# Reshaping a minibinder for an archaeal nucleoside phosphorylase

The target is a nucleoside phosphorylase from Archaea.

Target sequence: MMGEAGSITPTCTIGDIFLPTWGLREEGTSYHYLSPDIQPSPSNELLTSLRHGLRELKVEWQEGGIWTIDAPFRETFEKIAAYADHDVGAVEMESSALMSIAMYRNVDFAAILAISDELYDKTWTPGFGSEQLKRSKDVIVETIRKVF

Starting binder: GNYDIDKVLKAMEPLIELLDKILEKYGLKDEDDEQEVSEEDSQLIQNALLDVQRAAGEDSSLIKIKGPIDLAQVYHMKMKYAKSYGIQLARSQ

Every structure and outcome here is computed, and none is measured experimentally.

## Lysine 66 to methionine

The binder's Lys66, in a loop, hydrogen-bonds backbone to backbone with target Trp124. What does an uncharged side chain do here?

Computed binding drops sharply, and no reliable pose emerges. Methionine could make the same backbone bond, so lysine may matter through its charge or the loop's shape.

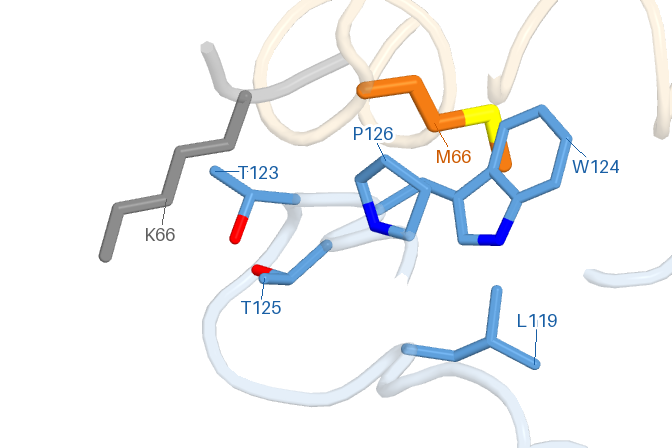
Lysine 66 to methionine, overlaid on the earlier pose near target Trp124, with the old side chain gray, the new orange and the target blue. Here and below, any dashes link polar atoms that lie close in one sampled model; the discussion ignores those that don't recur across predictions.

## Alanine 72 to phenylalanine

Binder Ala72, on the third helix, rests against target Phe128. How does a ring fare there?

The design ranks worse. The ring reaches target Phe128 and Gly129, but binder Asp32 and Glu34 lose their contacts, perhaps nudged aside by its bulk.

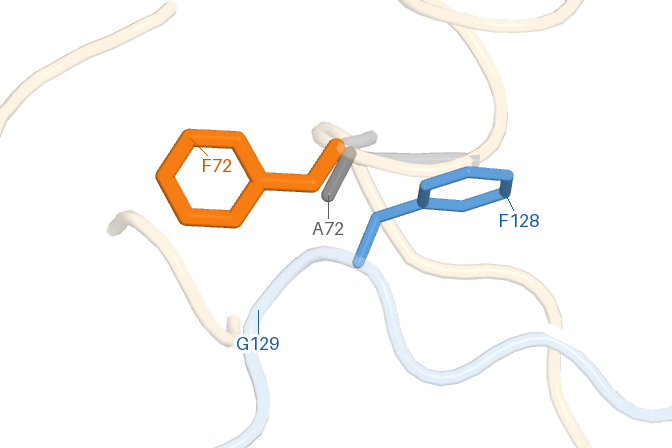
Alanine 72 to phenylalanine, with target Phe128 and Gly129.

## Glycine 57 to asparagine

The binder's loop residue Gly57 has no lasting target contact. What does a polar side chain change?

The predicted gain is large, making this the baseline. Asn57 hydrogen-bonds to the target's Arg74 and Phe73 backbone and lies against Thr76. Its amide, both donor and acceptor, probably anchors the loop well enough to outweigh binder Glu58's lost salt bridge to Arg74.

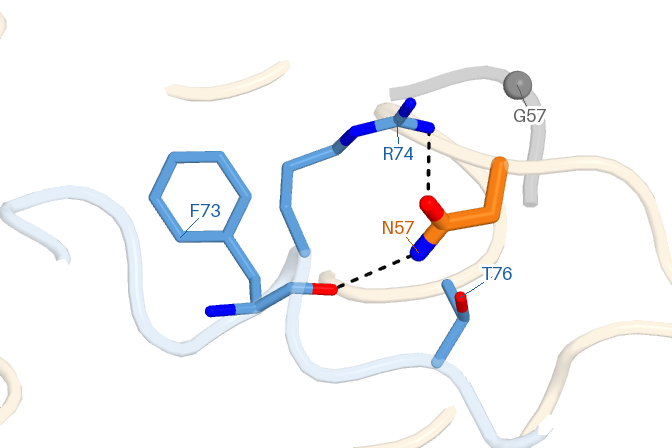
Glycine 57 to asparagine, with target Phe73, Arg74 and Thr76.

## Glutamine 53 to tryptophan, asparagine 57 to glutamine, serine 84 to methionine

Binder Gln53 grazes target Phe73, Asn57 makes the bonds just described, and Ser84 bonds to the target's Asp70 backbone beside Pro72. What if all three grow?

This is predicted to destabilize the complex severely, leaving no trustworthy pose. Crowding or broken hydrogen bonds could be responsible, but no replacement can be singled out.

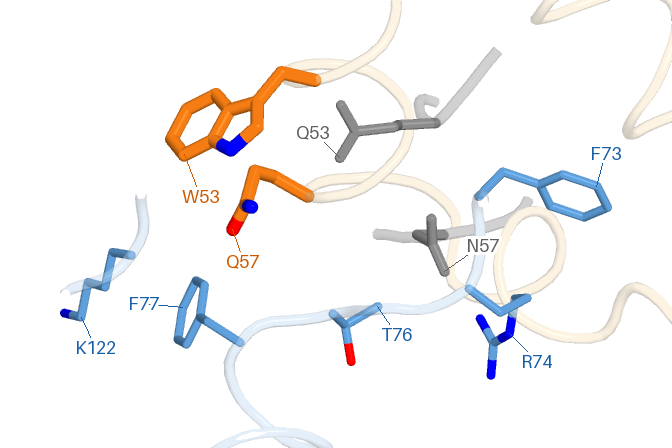
Asparagine 57 to glutamine and glutamine 53 to tryptophan, overlaid on the earlier pose near target Phe73, Arg74 and Thr76.

## Glutamate 34 to methionine, lysine 80 to arginine, tyrosine 81 to phenylalanine

Binder Glu34 touches target Gly129, Lys80 meets Pro72 and Met93, and Tyr81 meets Pro72 and Phe73. How does this combination compare?

Computed binding goes down. Most contacts persist, and Arg80 trades target Pro72 for a salt bridge with Glu75, while binder Leu49 leaves target Trp124. The lost packing may outweigh the bridge.

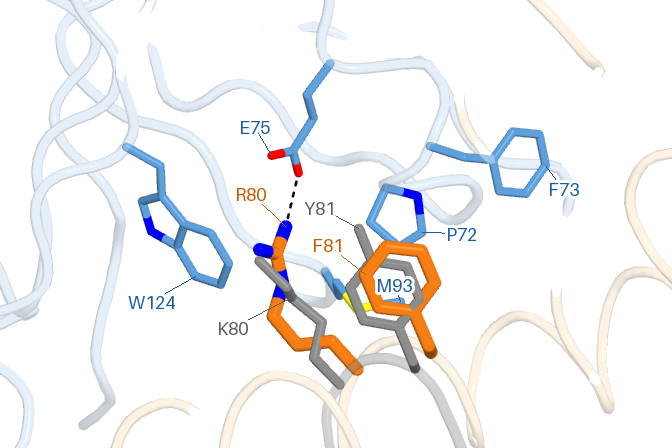
Lysine 80 to arginine and tyrosine 81 to phenylalanine, with target Pro72, Phe73, Glu75 and Met93.

## Isoleucine 65 to valine

The binder's Ile65 sits against target Trp124 and Pro126. What follows from removing one carbon?

A large predicted loss follows. Valine keeps Trp124 but misses Pro126, suggesting that isoleucine's reach helps seat this loop.

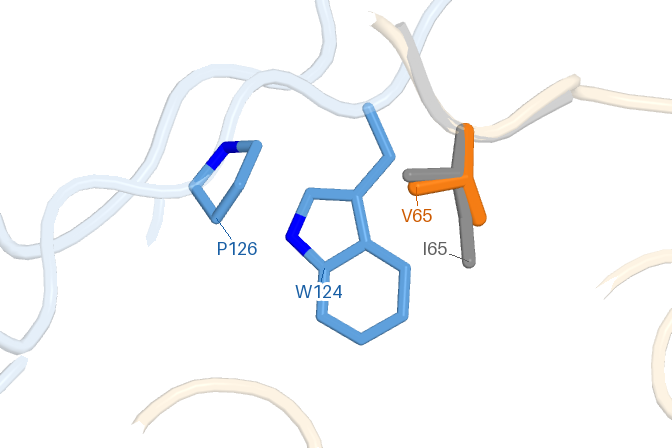
Isoleucine 65 to valine, with target Trp124 and Pro126.

## Leucine 28 to valine

Binder Leu28, in a loop, makes no regular target contact. Does shortening it matter?

The design ranks far worse. Valine also stays clear, while binder Asn57 loses target Thr76 and binder Glu31 approaches both the target's like-charged Glu4 and oppositely charged Lys137. Leucine may support the binder's own shape.

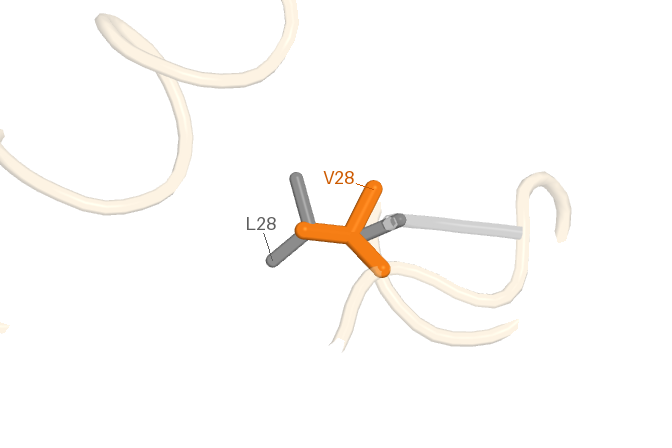
Leucine 28 to valine, with no target residue close enough to draw.

## Methionine 12 to glutamine

Binder Met12, on the first helix, leans on target Phe73. What does a polar residue of similar length do?

It is predicted to diminish binding greatly, and the complex cannot be placed reliably. An amide is probably a poor substitute in the hydrophobic cluster around that ring.

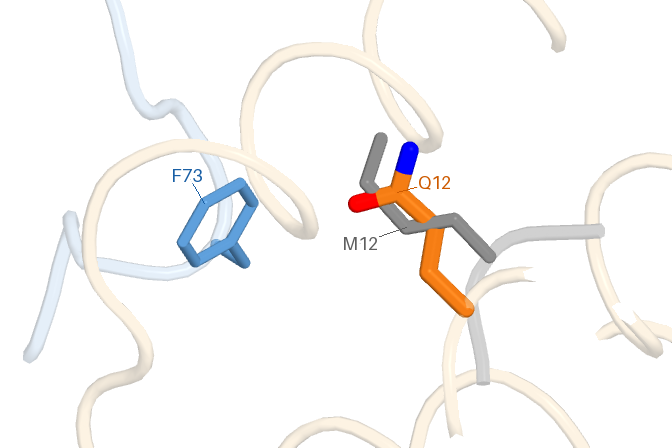
Methionine 12 to glutamine, overlaid on the earlier pose near target Phe73.

## Lysine 66 to glutamine

In the baseline, binder Lys66 touches target Thr123 and bonds to the Trp124 backbone. How does a neutral, polar replacement fare?

Computed binding falls steeply. Both contacts survive, yet binder Asn57 loses its hydrogen bonds and Leu49 leaves Trp124. Like methionine, glutamine lacks a positive charge, which may influence the wider pose.

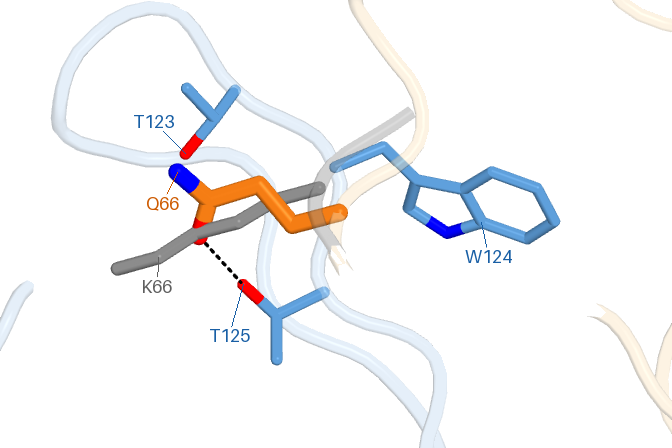
Lysine 66 to glutamine, with target Thr123, Trp124 and Thr125.

## Serine 60 to leucine

The binder's Ser60 only brushes target Phe77 and Glu78. What happens with a larger, hydrophobic residue?

The predicted loss is large. Leucine finds no lasting partner, and binder Leu49 and Asn57 slip off target Trp124 and Thr76, respectively. The loop may need a small residue here.

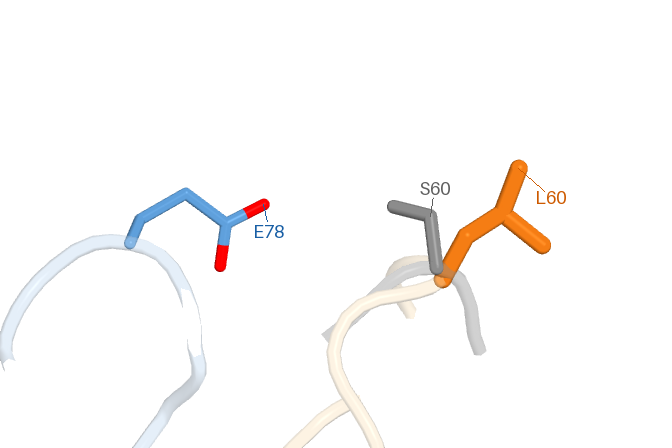
Serine 60 to leucine, with target Glu78.

## Proline 14 to lysine, aspartate 70 to serine, glutamine 73 to phenylalanine

Binder Pro14 and Asp70 have no stable target contacts, while Gln73 touches target Pro126. What do these replacements do together?

They are predicted to stabilize the complex, and all enter the baseline. Lys14 stays clear, Ser70 skims target Phe128, and the binder's new Phe73 meets target Trp124, Pro126 and Phe128, although binder Ile65 loses Trp124. A ring plausibly suits this aromatic patch, but its contribution is not isolated.

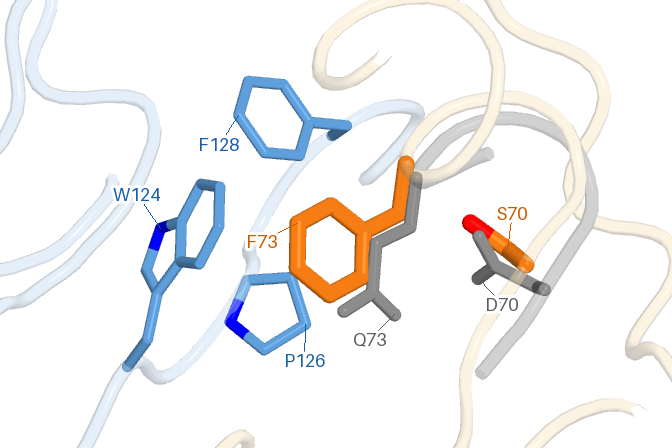
Glutamine 73 to phenylalanine and aspartate 70 to serine, with target Trp124, Pro126 and Phe128.

## Serine 60 to lysine, tyrosine 81 to leucine, arginine 91 to glutamate

Binder Ser60 grazes target Glu78, Tyr81 contacts target Pro72 and Phe73, and Arg91 forms a salt bridge with target Asp70. Where does this combination rank?

It ranks much worse. Lys60 and Leu81 hold no contacts, and Glu91 puts a negative charge beside Asp70. Repulsion, lost packing and a disturbed loop could each contribute.

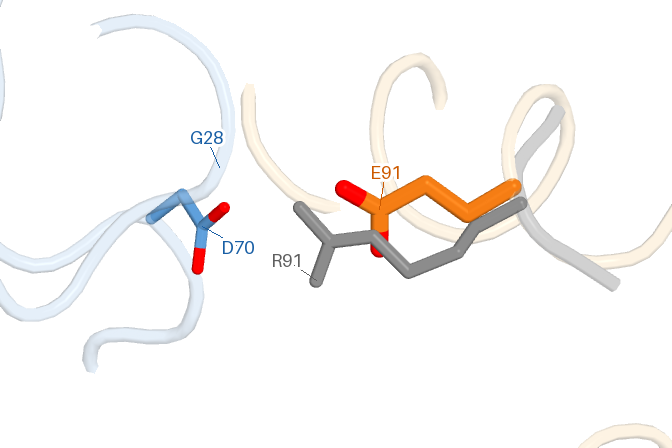
Arginine 91 to glutamate, with target Gly28 and Asp70.

## Aspartate 59 to glutamate

The binder's loop residue Asp59 does not consistently touch the target. What does an extra carbon change?

Computed binding goes up, and the design becomes the baseline. Glu59 gains no partner itself, but the backbone of neighbouring Ser60 now hydrogen-bonds to target Lys122, possibly through a shift in the loop.

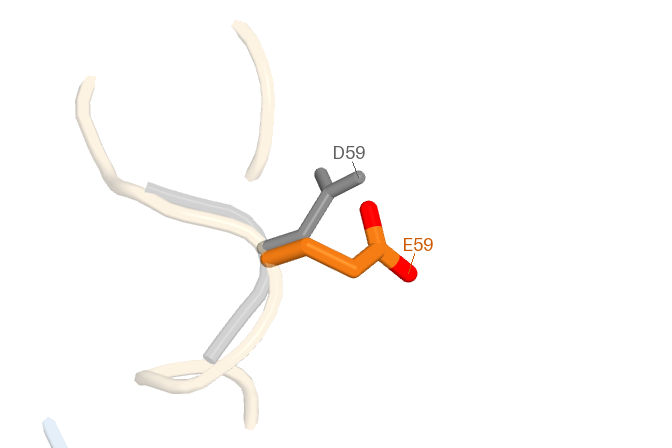
Aspartate 59 to glutamate, with no target residue near enough to show.

## Tyrosine 3 to methionine, glutamate 34 to lysine, leucine 49 to phenylalanine

Binder Tyr3 lies against target Phe73 and Arg74, Glu34 touches Gly129 near the like-charged Glu131, and Leu49 meets Trp124. What is the net effect?

The result is a predicted loss. Lys34 forms a salt bridge with Glu131 and Phe49 keeps Trp124, but Met3 disengages and binder Ser60 loses its bond to Lys122. Those losses may outweigh the better charge pairing.

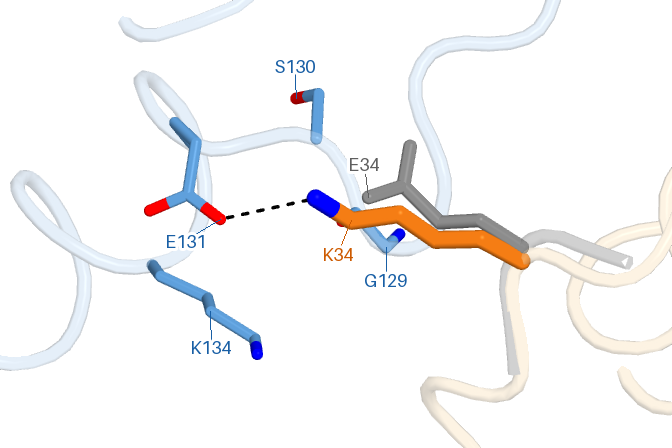
Glutamate 34 to lysine, with target Gly129, Glu131 and Lys134.

## Lysine 66 to glutamine, in the updated baseline

Binder Lys66 still contacts target Thr123 and the Trp124 backbone. How does glutamine fare in this setting?

It is again predicted to diminish binding sharply. Gln66 scarcely reaches Trp124, and binder Tyr3 leaves target Phe73 and Arg74. Lysine appears to support the whole arrangement, though the contacts do not reveal how.

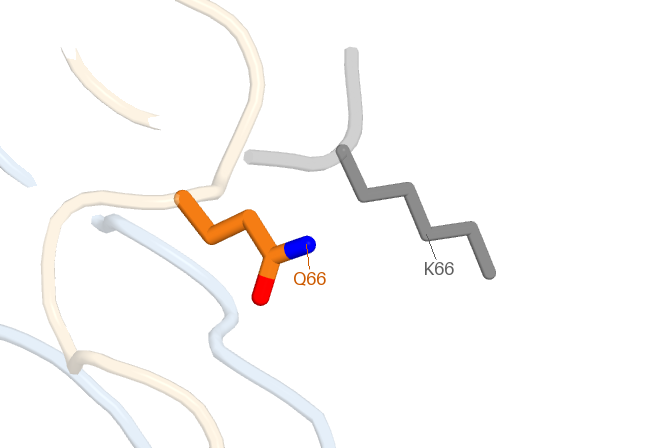
Lysine 66 to glutamine, with the old binder overlaid on the new pose and no target residue close enough to draw.

## What this target wants from a binder

The best design carries Lys14, Asn57, Glu59, Ser70 and Phe73. It ranks far better than the start, with a confidently predicted interface.

Final binder: GNYDIDKVLKAMEKLIELLDKILEKYGLKDEDDEQEVSEEDSQLIQNALLDVQRAANEESSLIKIKGPISLAFVYHMKMKYAKSYGIQLARSQ

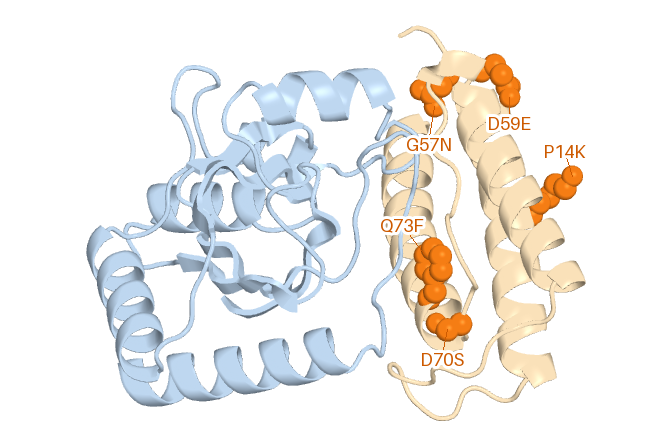
The final complex, with the target pale blue, the binder pale orange and the replaced side chains as orange spheres.

The predictions favor hydrophobic cover for two patches. Binder Tyr3, Val8, Met12, Val52 and Ala56 surround target Phe73. Binder Leu49, Ile63, Phe73, His76 and Met77 gather on target Trp124, with a small Ala72 beside target Phe128.

In the binder's central loop, they favor a hydrogen-bonding asparagine at 57, glutamate at 59, a small serine at 60, isoleucine at 65 and lysine at 66, with the backbones of 64 and 66 bonded to the target. On the third helix, the model keeps an aromatic residue at 81 and pairs positive Lys80, Lys83 and Arg91 with target Glu75, Glu94 and Asp70, though none of these is tested alone.

The predictions argue against neutralizing binder Lys66, making Met12 polar, enlarging Ser60 or Ala72, and shortening Ile65 or Leu28. They also caution against trading established packing for a new salt bridge.